# A nanobody against an sce7725 family protein, edit by edit

The surface this nanobody covers is mostly helical, with a strand and some loops alongside, and it mixes greasy side chains with a few charged ones. It belongs to an sce7725 family protein from Burkholderia pseudomallei, and the sequence here may be just one domain. None of these binders has been made or tested, and every structure and outcome is computed.

The target: MYYPYLYARRGEVLAFRDVVNQLKADGTVIPVLEPVSSNISSLRLALDAAKKAAQPAYVVINPFLGKFKDVDDATKAWMIDAVSIVKSNPFVRPTFIAGQNETLPQLRAFVKAWGGREAGVTCPLR

The starting nanobody: QVQLVESGGGLVQVGGSLRLSCVVSGSDFENSFIGWYRQAPGKRREMVADIFNPGFANYAGSVKGRFTISRDNAKKTSYLQMNNVKPEDTGVYYCRLFPNSAYWGQGTQVTVSS

Predicted complex (target, then binder):
């Protein structure tokens, strides 16, 4: 089972969209996407294509890199949209990234909200 | 229609504690940020803390380590636990939903006395 880790920039997300059918045929490749841009549009297009292909993907829903270093209206709107995508797309596996001053209450809340479905926990490489 | 009702304000001594509540009705509470803001006399309204399900919380630097925001989705309620209060925490405290920024509560007064 391979879990390629991608930062979800426009180019990487659209490349995932373009190869999604090749990934789904094997079932042994499940990508992990970490958002770094508050632009939901490319991510939504790629996850819609993944849904149509029945291709699972792990998506970090508590991002902290790139645009997400700042908490503002754009990043909050992104988080609302991301949760909506997770709720409407069973092939998206919500993922918690640990190791950035996260508290045990944050992880407990994630598990309470998502522990009834396929979900992920990951750590940053550094 | 959305209603937000703040409660729990009052007089508290410096170093003391107070817990504010915000009850929300008529909204998709689970899919919104709920935030606490405050306004001292003659000052602009400022963010204190906000929280999104599943429990992602943000705090203003001036309250980190002293205030804790929480939410109970079943009760459609947010709580602001204020510990080790200071005179600068005096003001009217409001709750607010995001993205529906037109929806504010009426506010609850917190007065920190020495």
């Amino acid at each position: 089972m391979y879990y390629p880790y991608l930062y979800a920039r426009r180019g990487e997300v659209l490349a995932f969209r373009d190869v999604v059918n090749q990934l789904k045929a094997d079932g042994t490749v499940i990508p992990v996407l970490e958002p770094v841009s508050s632009n939901i549009s490319s991510l939504r297009l790629a996850l819609d294509a993944a849904k149509k292909a029945a291709q699972p993907a792990y998506v970090v829903i508590n991002p902290f890199l790139g645009k997400f270093k700042d908490v503002d209206d754009a990043t909050k709107a992104w988080m609302i949209d991301a949760v909506s995508i997770v709720k409407s797309n069973p092939f998206v596996r919500p993922t918690f990234i640990a190791g950035q001053n996260e508290t045990l209450p944050q992880l407990r809340a994630f598990v309470k909200a998502w522990g009834g479905r396929e979900a992920g926990v990951t750590c940053p490489l550094r | 229609q959305v209603q937000l009702v703040e409660s729990g304000g009052g007089l508290v001594q410096v170093g003391g504690s107070l817990r504010l509540s915000c009850v929300v009705s008529g909204s998709d509470f689970e899919n919104s940020f709920i935030g606490w803001y405050r306004q001292a006399p003659g000052k602009r309204r400022e963010m204190v803390a906000d929280i999104f399900n599943p429990g992602f919380a943000n705090y203003a630097g001036s309250v980190k380590g002293r205030f804790t925001i929480s939410r109970d989705n079943a009760k459609k309620t947010s709580y602001l636990q204020m510990n080790n209060v200071k005179p600068e925490d005096t003001g009217v405290y409001y709750c607010r939903l995001f993205p529906n920024s037109a929806y504010w509560g009426q506010g609850t007064q917190v007065t920190v006395s020495s």

Numbering runs sequentially along each chain, without an antibody scheme. All edits are in the binder, and each mutant is built on and compared with the reference, the best design so far.

In the starting model, the binder's F33, F52 and F98 gather around the target's I80, while its F56 reaches the target's N62, M79 and F96. Salt bridges join binder E30 to target K87 and binder D50 to target K76.

## CDR1 and CDR2 along the helices

Is the F33L/N53F mutant better, worse or the same at binding? Far worse, by prediction. The binder's F33 lies against the target's K76, M79 and I80, while N53 only grazes target V83. The mutant cannot be placed reliably, so losing one ring and adding another are both suspects.

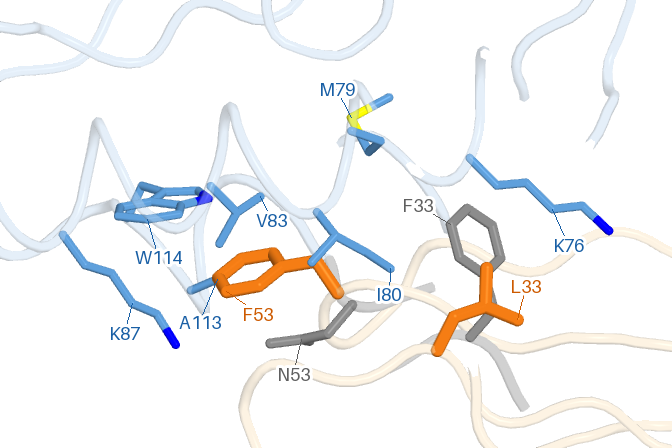
F33L and N53F near the target's K76, M79, I80 and V83, with old side chains gray, new ones orange and target residues blue. Each close-up shows one of several predicted models, with close polar atoms joined by dashes; the text goes by what most predictions agree on, which may be fewer bonds.

Can you order F33E/F52N/F98L without worrying about losing binding? No, predicted binding drops steeply. All three rings around the target's I80 go, and no dependable structure emerges. Putting charged and polar groups against a greasy patch is a likely cause.

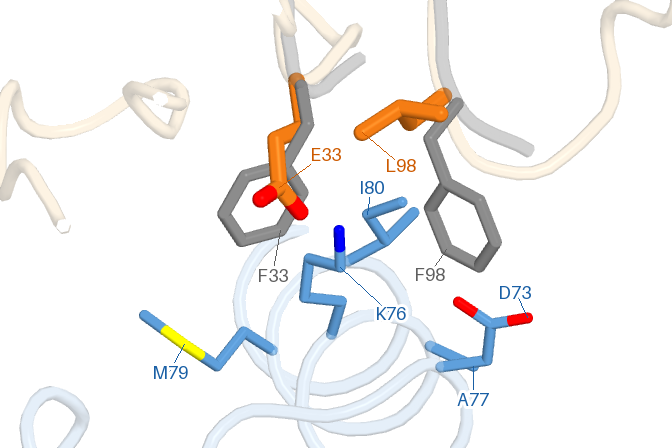
F98L and F33E, laid onto the earlier design's pose, with the target's D73, K76, M79 and I80.

Would G55A/A57I hurt how the binder sticks? No, likely no real effect. Glycine 55 skims the target's A109, and alanine reaches target F110. Position 57 only brushes target Q106 with either side chain. The starting design stays the reference.

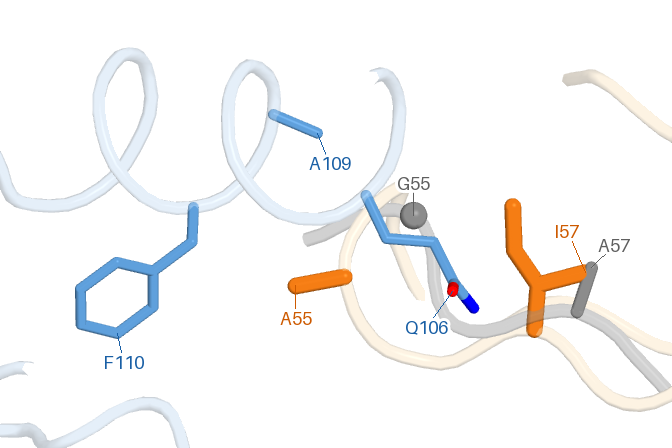
G55A and A57I beside the target's Q106, A109 and F110.

Is F52I/P54A/G55I likely to strengthen binding? No, it probably weakens it greatly. The edits remove the ring against the target's M79, I80 and V83 and the proline against its A109, and the binding mode becomes uncertain. Swapping both a rigid proline and a flexible glycine may reshape CDR2.

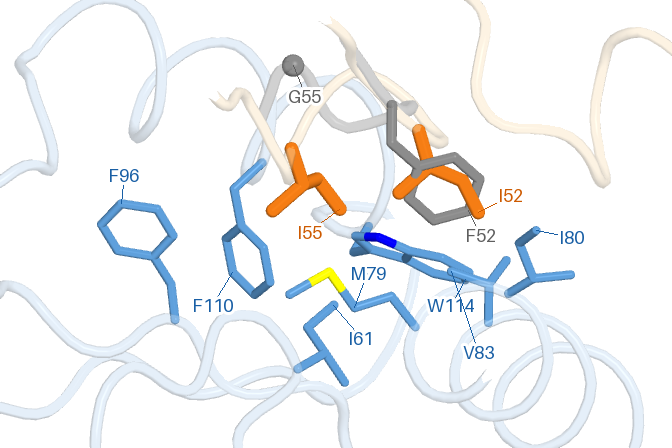
G55I and F52I among the target's M79, I80, V83 and F110.

## CDR3, CDR2 and the charged end of the site

Would you expect D50S/P99Y to destabilise the complex? No, predicted stability stays about the same, and the reference is unchanged. Serine gives up the salt bridge to the target's K76, while tyrosine turns a glancing touch on target I80 into real packing. The binder's R96 now pairs with target D73 but sits near the like-charged K76. Binder A57 gains a backbone hydrogen bond to target Q106, and binder N58 leaves target V71. These gains and losses may cancel.

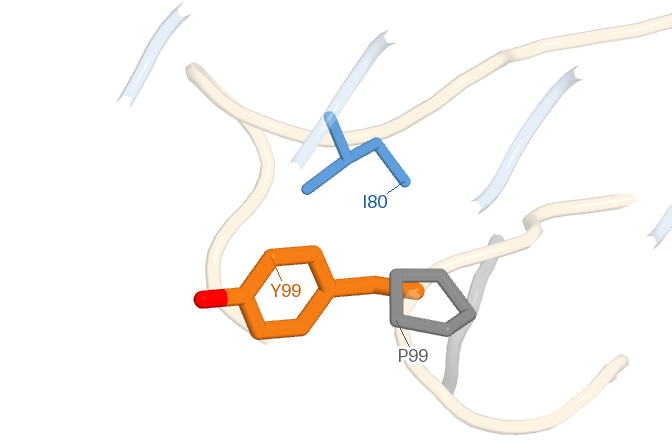
P99Y next to the target's I80.

How does N31Q/F98K compare with the reference? It is predicted to bind worse. Position 31 stays at the fringe, near the target's I80 and K87. Lysine 98 forms a salt bridge with target D73, but gives up the ring's packing against D73, K76 and I80 and brings a positive charge near K76. The new pairing apparently does not cover those costs.

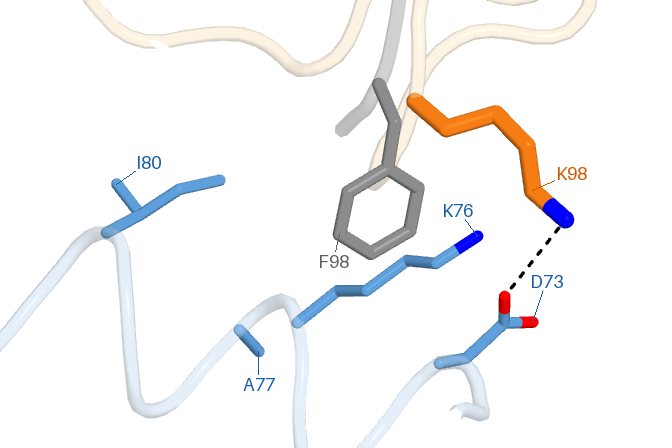
F98K with the target's D73, K76, A77 and I80.

Is F52Y/G55K safe to order? No, binding is expected to fall sharply. It adds a hydroxyl to the ring facing the target's M79, I80 and V83, and a charge near its A109. Either might be awkward to bury, but the model finds no trustworthy arrangement to check.

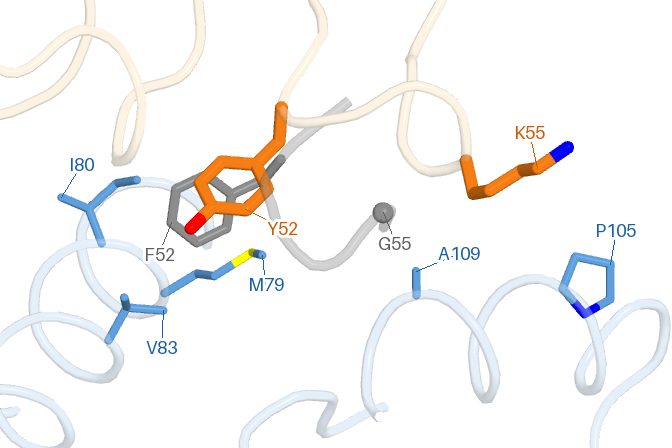
F52Y and G55K near the target's M79, I80, V83 and A109.

Would F56I/F98R hurt binding? Yes, it is predicted to hurt badly. One lost ring covers the target's N62, M79 and F96, the other its D73, K76 and I80. Arginine might repel K76, though the mutant's placement is too uncertain to tell.

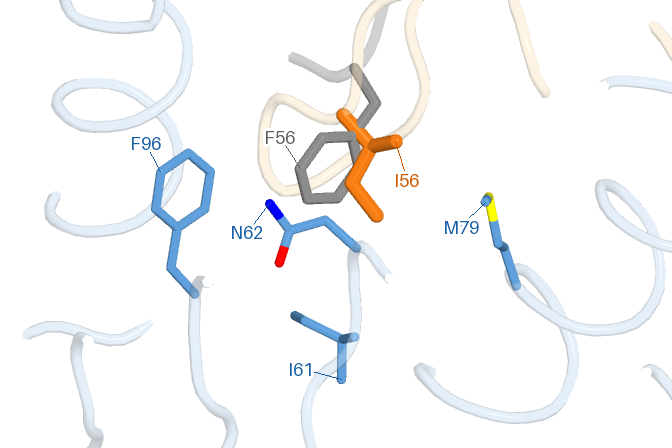
F56I with the target's I61, N62, M79 and F96.

## The middle of CDR2 and its neighbours

Is N31V/P54I/G55H likely to tighten binding? No, it probably weakens it. Histidine 55 makes a backbone hydrogen bond to the target's Q106, but isoleucine 54 only brushes target A109 and nearby residues, where proline sits snugly. Valine 31 remains peripheral. Losing the proline's fit may outweigh the new bond.

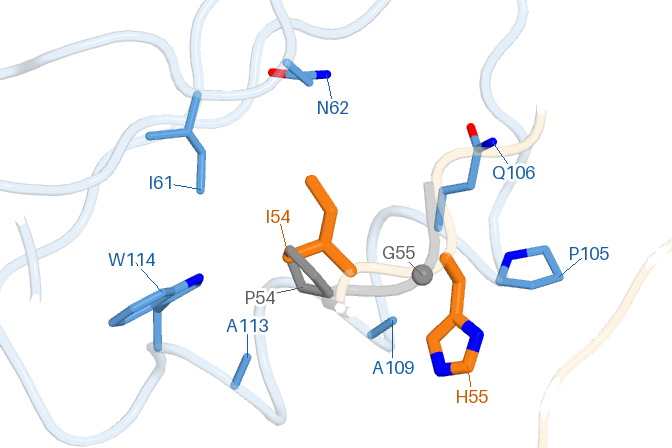
P54I and G55H near the target's N62, Q106 and A109.

Would you expect F33W/G55A/F56L to destabilise the complex? No, it is likely stabilised, and this mutant becomes the reference. Tryptophan keeps position 33's contacts with the target's K76, M79 and I80 and adds a hydrogen bond to the K76 backbone, which phenylalanine has no donor to make. Alanine 55 rests against target A109 and F110. Leucine 56 keeps target N62 but lets go of M79 and F96, and the binder's F52 also slips off M79. Tryptophan is a plausible source of the gain, but no mutant isolates it.

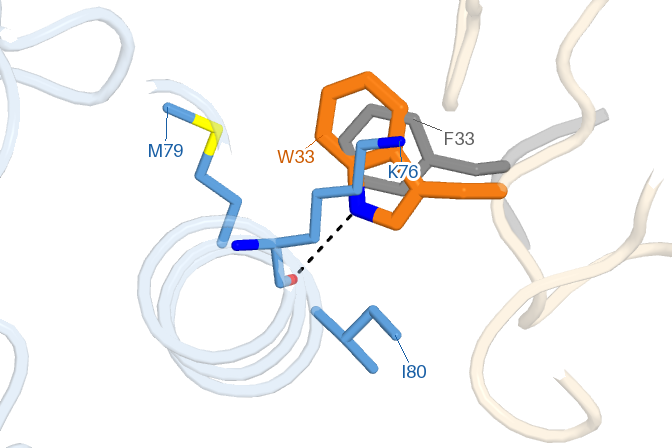
F33W against the target's K76, M79 and I80.

Is A55F/A57I better, worse or the same? Better, by prediction, so both edits carry forward. Where alanine reaches only the target's A109 and F110, phenylalanine also meets its I61, F96, Q106, A113 and W114, a largely hydrophobic pocket. Isoleucine 57 trades a backbone hydrogen bond to target Q106 for packing against it, and the binder's L56 picks up target M79. Since A57I was earlier part of a neutral mutant, filling the pocket is the likelier explanation.

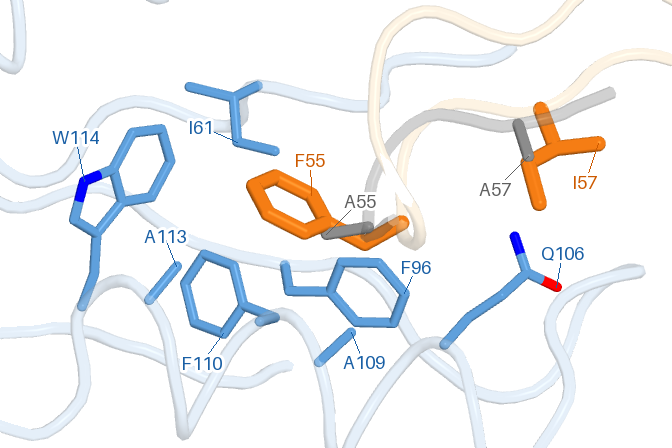
A55F and A57I with the target's I61, F96, Q106, F110 and W114.

Can you order D50E/F98Y without risking binding? No, binding likely drops. Glutamate keeps the salt bridge to the target's K76. Tyrosine keeps the ring's contacts with target D73, K76, A77 and I80 and adds a hydrogen bond to the D73 backbone. Elsewhere, binder W33 gains target V71 and binder F55 loses target A109. These contacts do not explain the drop.

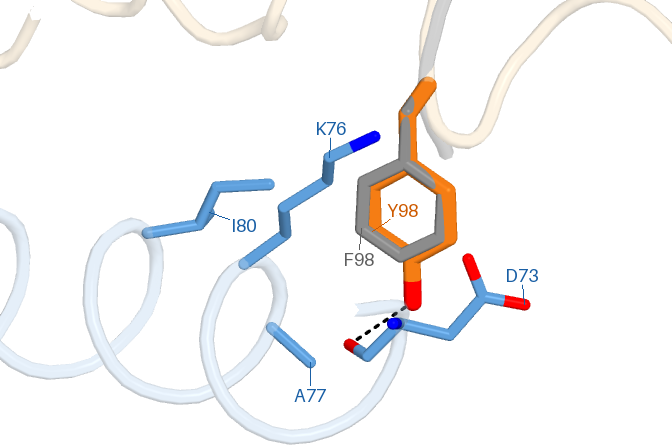
F98Y with the target's D73, K76, A77 and I80.

Would F52E/F55Q/L56I hurt how the binder sticks? Yes, severely, the prediction says. A charge replaces the ring against the target's I80 and V83, an amide replaces the ring in the pocket, and the leucine beside target I61, N62 and M79 changes shape. No convincing complex results, probably because too much hydrophobic contact goes at once.

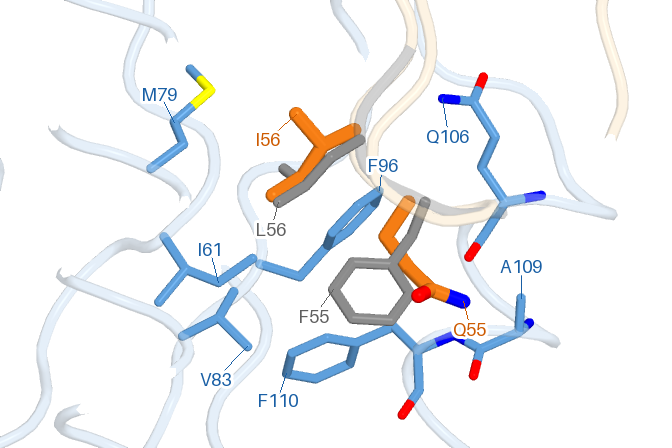
F55Q and L56I, laid onto the earlier design's pose, with the target's I61, M79, F96 and F110.

Is F55D/L56V likely to strengthen binding? No, it probably weakens it a great deal. Of the whole pocket, aspartate keeps only the target's A109, and valine 56 holds target M79 but loses I61 and N62. The binder's F52 regains M79, but that seems small compensation for a vacated pocket.

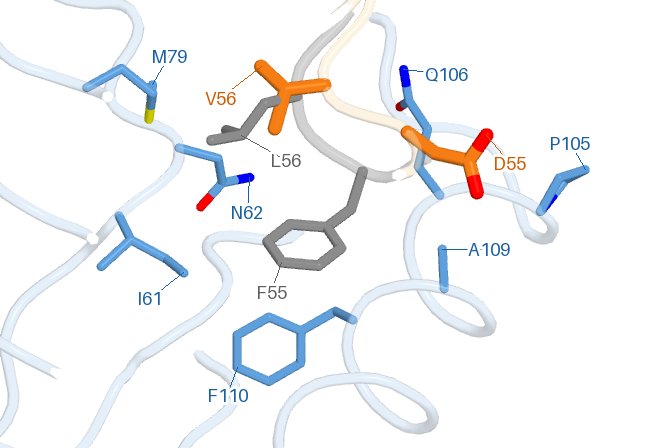
F55D and L56V near the target's I61, N62, M79 and A109.

Would you expect F55W/L56R/F98S to destabilise the complex? Yes, it is likely destabilised. Tryptophan keeps the pocket contacts except the target's A109, while arginine 56 retains only target M79. Serine 98 hydrogen bonds to target K76 but abandons D73, A77 and I80. The binder's P99 moves against target D73 and A77, and its F52 against M79. The loss may lie at 56 or 98, so tryptophan at 55 remains an open question.

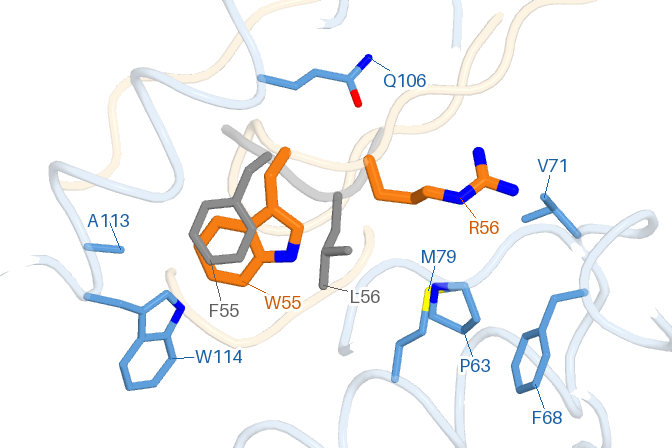
F55W and L56R near the target's M79, Q106, A113 and W114.

## The pocket and the M79–I80 patch

How does N31I/F55L compare with the reference? It is predicted to be far worse. Isoleucine 31 just skims the target's I80 and loses the faint touch on K87. Leucine 55 keeps target F96, Q106 and F110 and adds a backbone hydrogen bond to Q106, but misses I61, A109, A113 and W114. Being greasy may not suffice without a ring's reach.

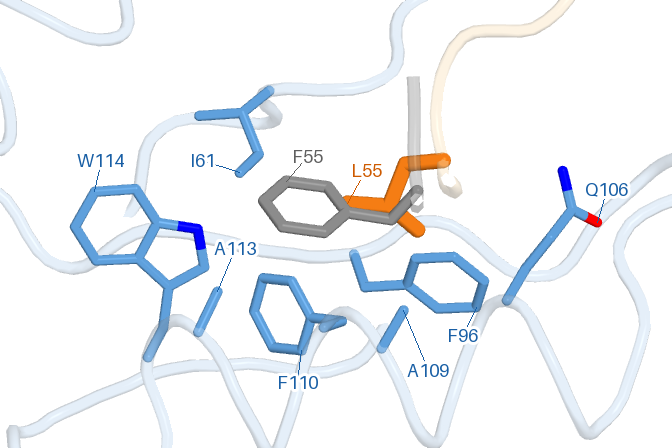
F55L with the target's I61, F96, F110, A113 and W114.

Can you order F52L/F55Y without fear of losing binding? Yes, predicted binding improves, making this the new reference. Leucine 52 sits against the target's M79 and I80, where phenylalanine meets I80 and V83. Tyrosine 55 keeps most of the pocket, loses target F96, and hydrogen bonds to target W114, with a backbone hydrogen bond replacing its packing against Q106. The binder's L56 lets go of target M79. A ring whose polar tip finds a partner plausibly suits this pocket, though the two edits share the credit.

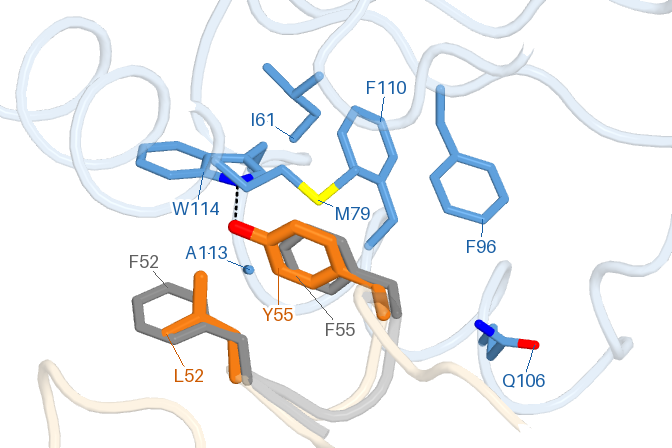
F55Y and F52L with the target's I61, M79, Q106, F110 and W114.

Would N31F/L52I hurt binding? Yes, it is predicted to hurt a lot. Even phenylalanine at 31 only grazes the target's I80 and K87. Isoleucine 52 keeps target I80 but loses M79. Its branch sits closer to the backbone than leucine's and may fit poorly, in line with the earlier mutant carrying isoleucine here.

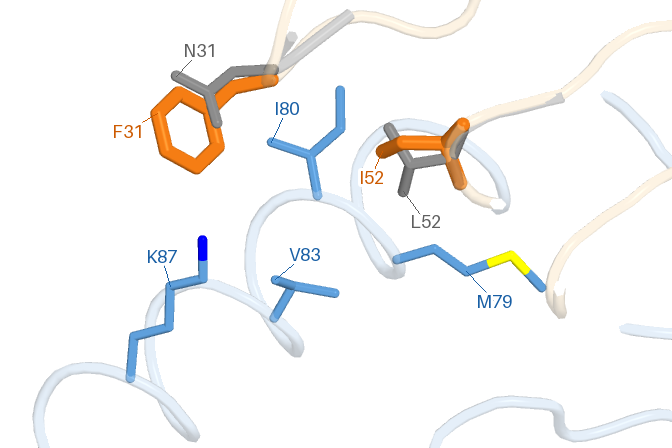
L52I and N31F with the target's M79, I80, V83 and K87.

Is P54M/Y55E/L56Y likely to strengthen binding? No, it probably weakens it. Methionine 54 loosens the contact with the target's A109. Glutamate 55 keeps the hydrogen bond to target W114 and still meets A109 and F110, but loses I61, A113 and the bond to Q106. Tyrosine 56 trades target N62 for I61 and M79, hydrogen bonding to the I61 backbone, while the binder's I57 leaves target Q106. Hydrogen bonds alone seem unable to replace the lost packing.

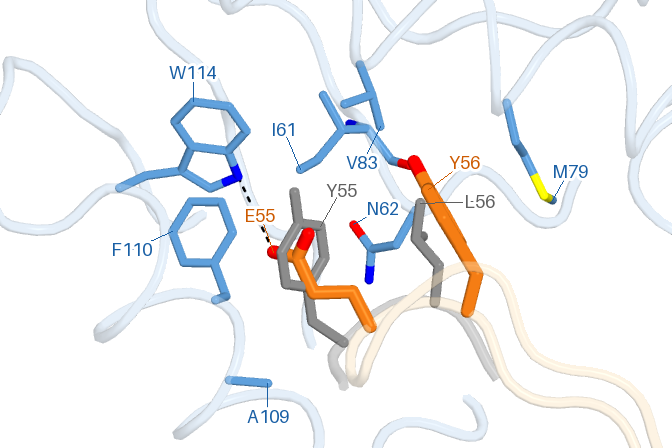
P54M's companion edits Y55E and L56Y with the target's I61, M79, F110 and W114.

## The whole interface

The best design carries F33W, F52L, G55Y, F56L and A57I. It is predicted to bind far better than the start, with a confidently modelled interface.

Its sequence: QVQLVESGGGLVQVGGSLRLSCVVSGSDFENSWIGWYRQAPGKRREMVADILNPYLINYAGSVKGRFTISRDNAKKTSYLQMNNVKPEDTGVYYCRLFPNSAYWGQGTQVTVSS

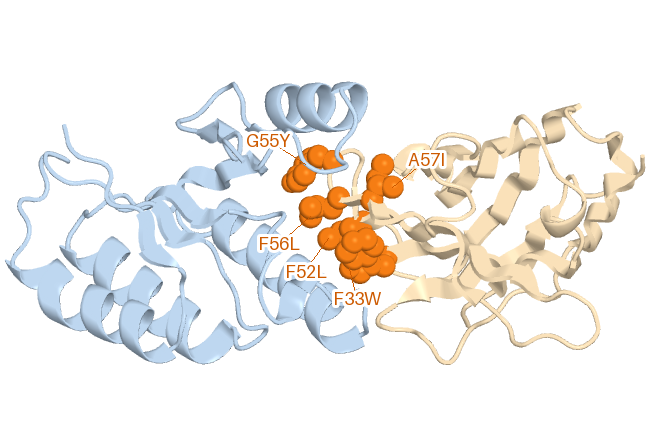
The final complex, with the target pale blue, the binder pale orange and side chains that differ from the start as orange spheres.

So what does this target want? The predictions favor an aromatic ring at binder position 55, in the pocket lined by the target's I61, A109, F110, A113 and W114, with tyrosine also able to hydrogen bond to W114. On the target's K76, M79 and I80 patch, they favor tryptophan at binder position 33, leucine or phenylalanine at 52, and phenylalanine at 98. Around that core, the binder keeps P54 against target A109, L56 against N62 and I57 against Q106. Its D50 pairs with target K76, though one mutant gives up that bridge with little predicted change.

The predictions disfavor charged side chains at binder positions 52, 55 and 98, isoleucine at 52, and trading the ring at 55 for leucine. Every mutant that replaces the binder's P54 or N31 also fares worse. Because edits always come in groups, these preferences are inferences, but they point the same way: fill the hydrophobic surfaces first, and add hydrogen bonds where they leave that packing intact.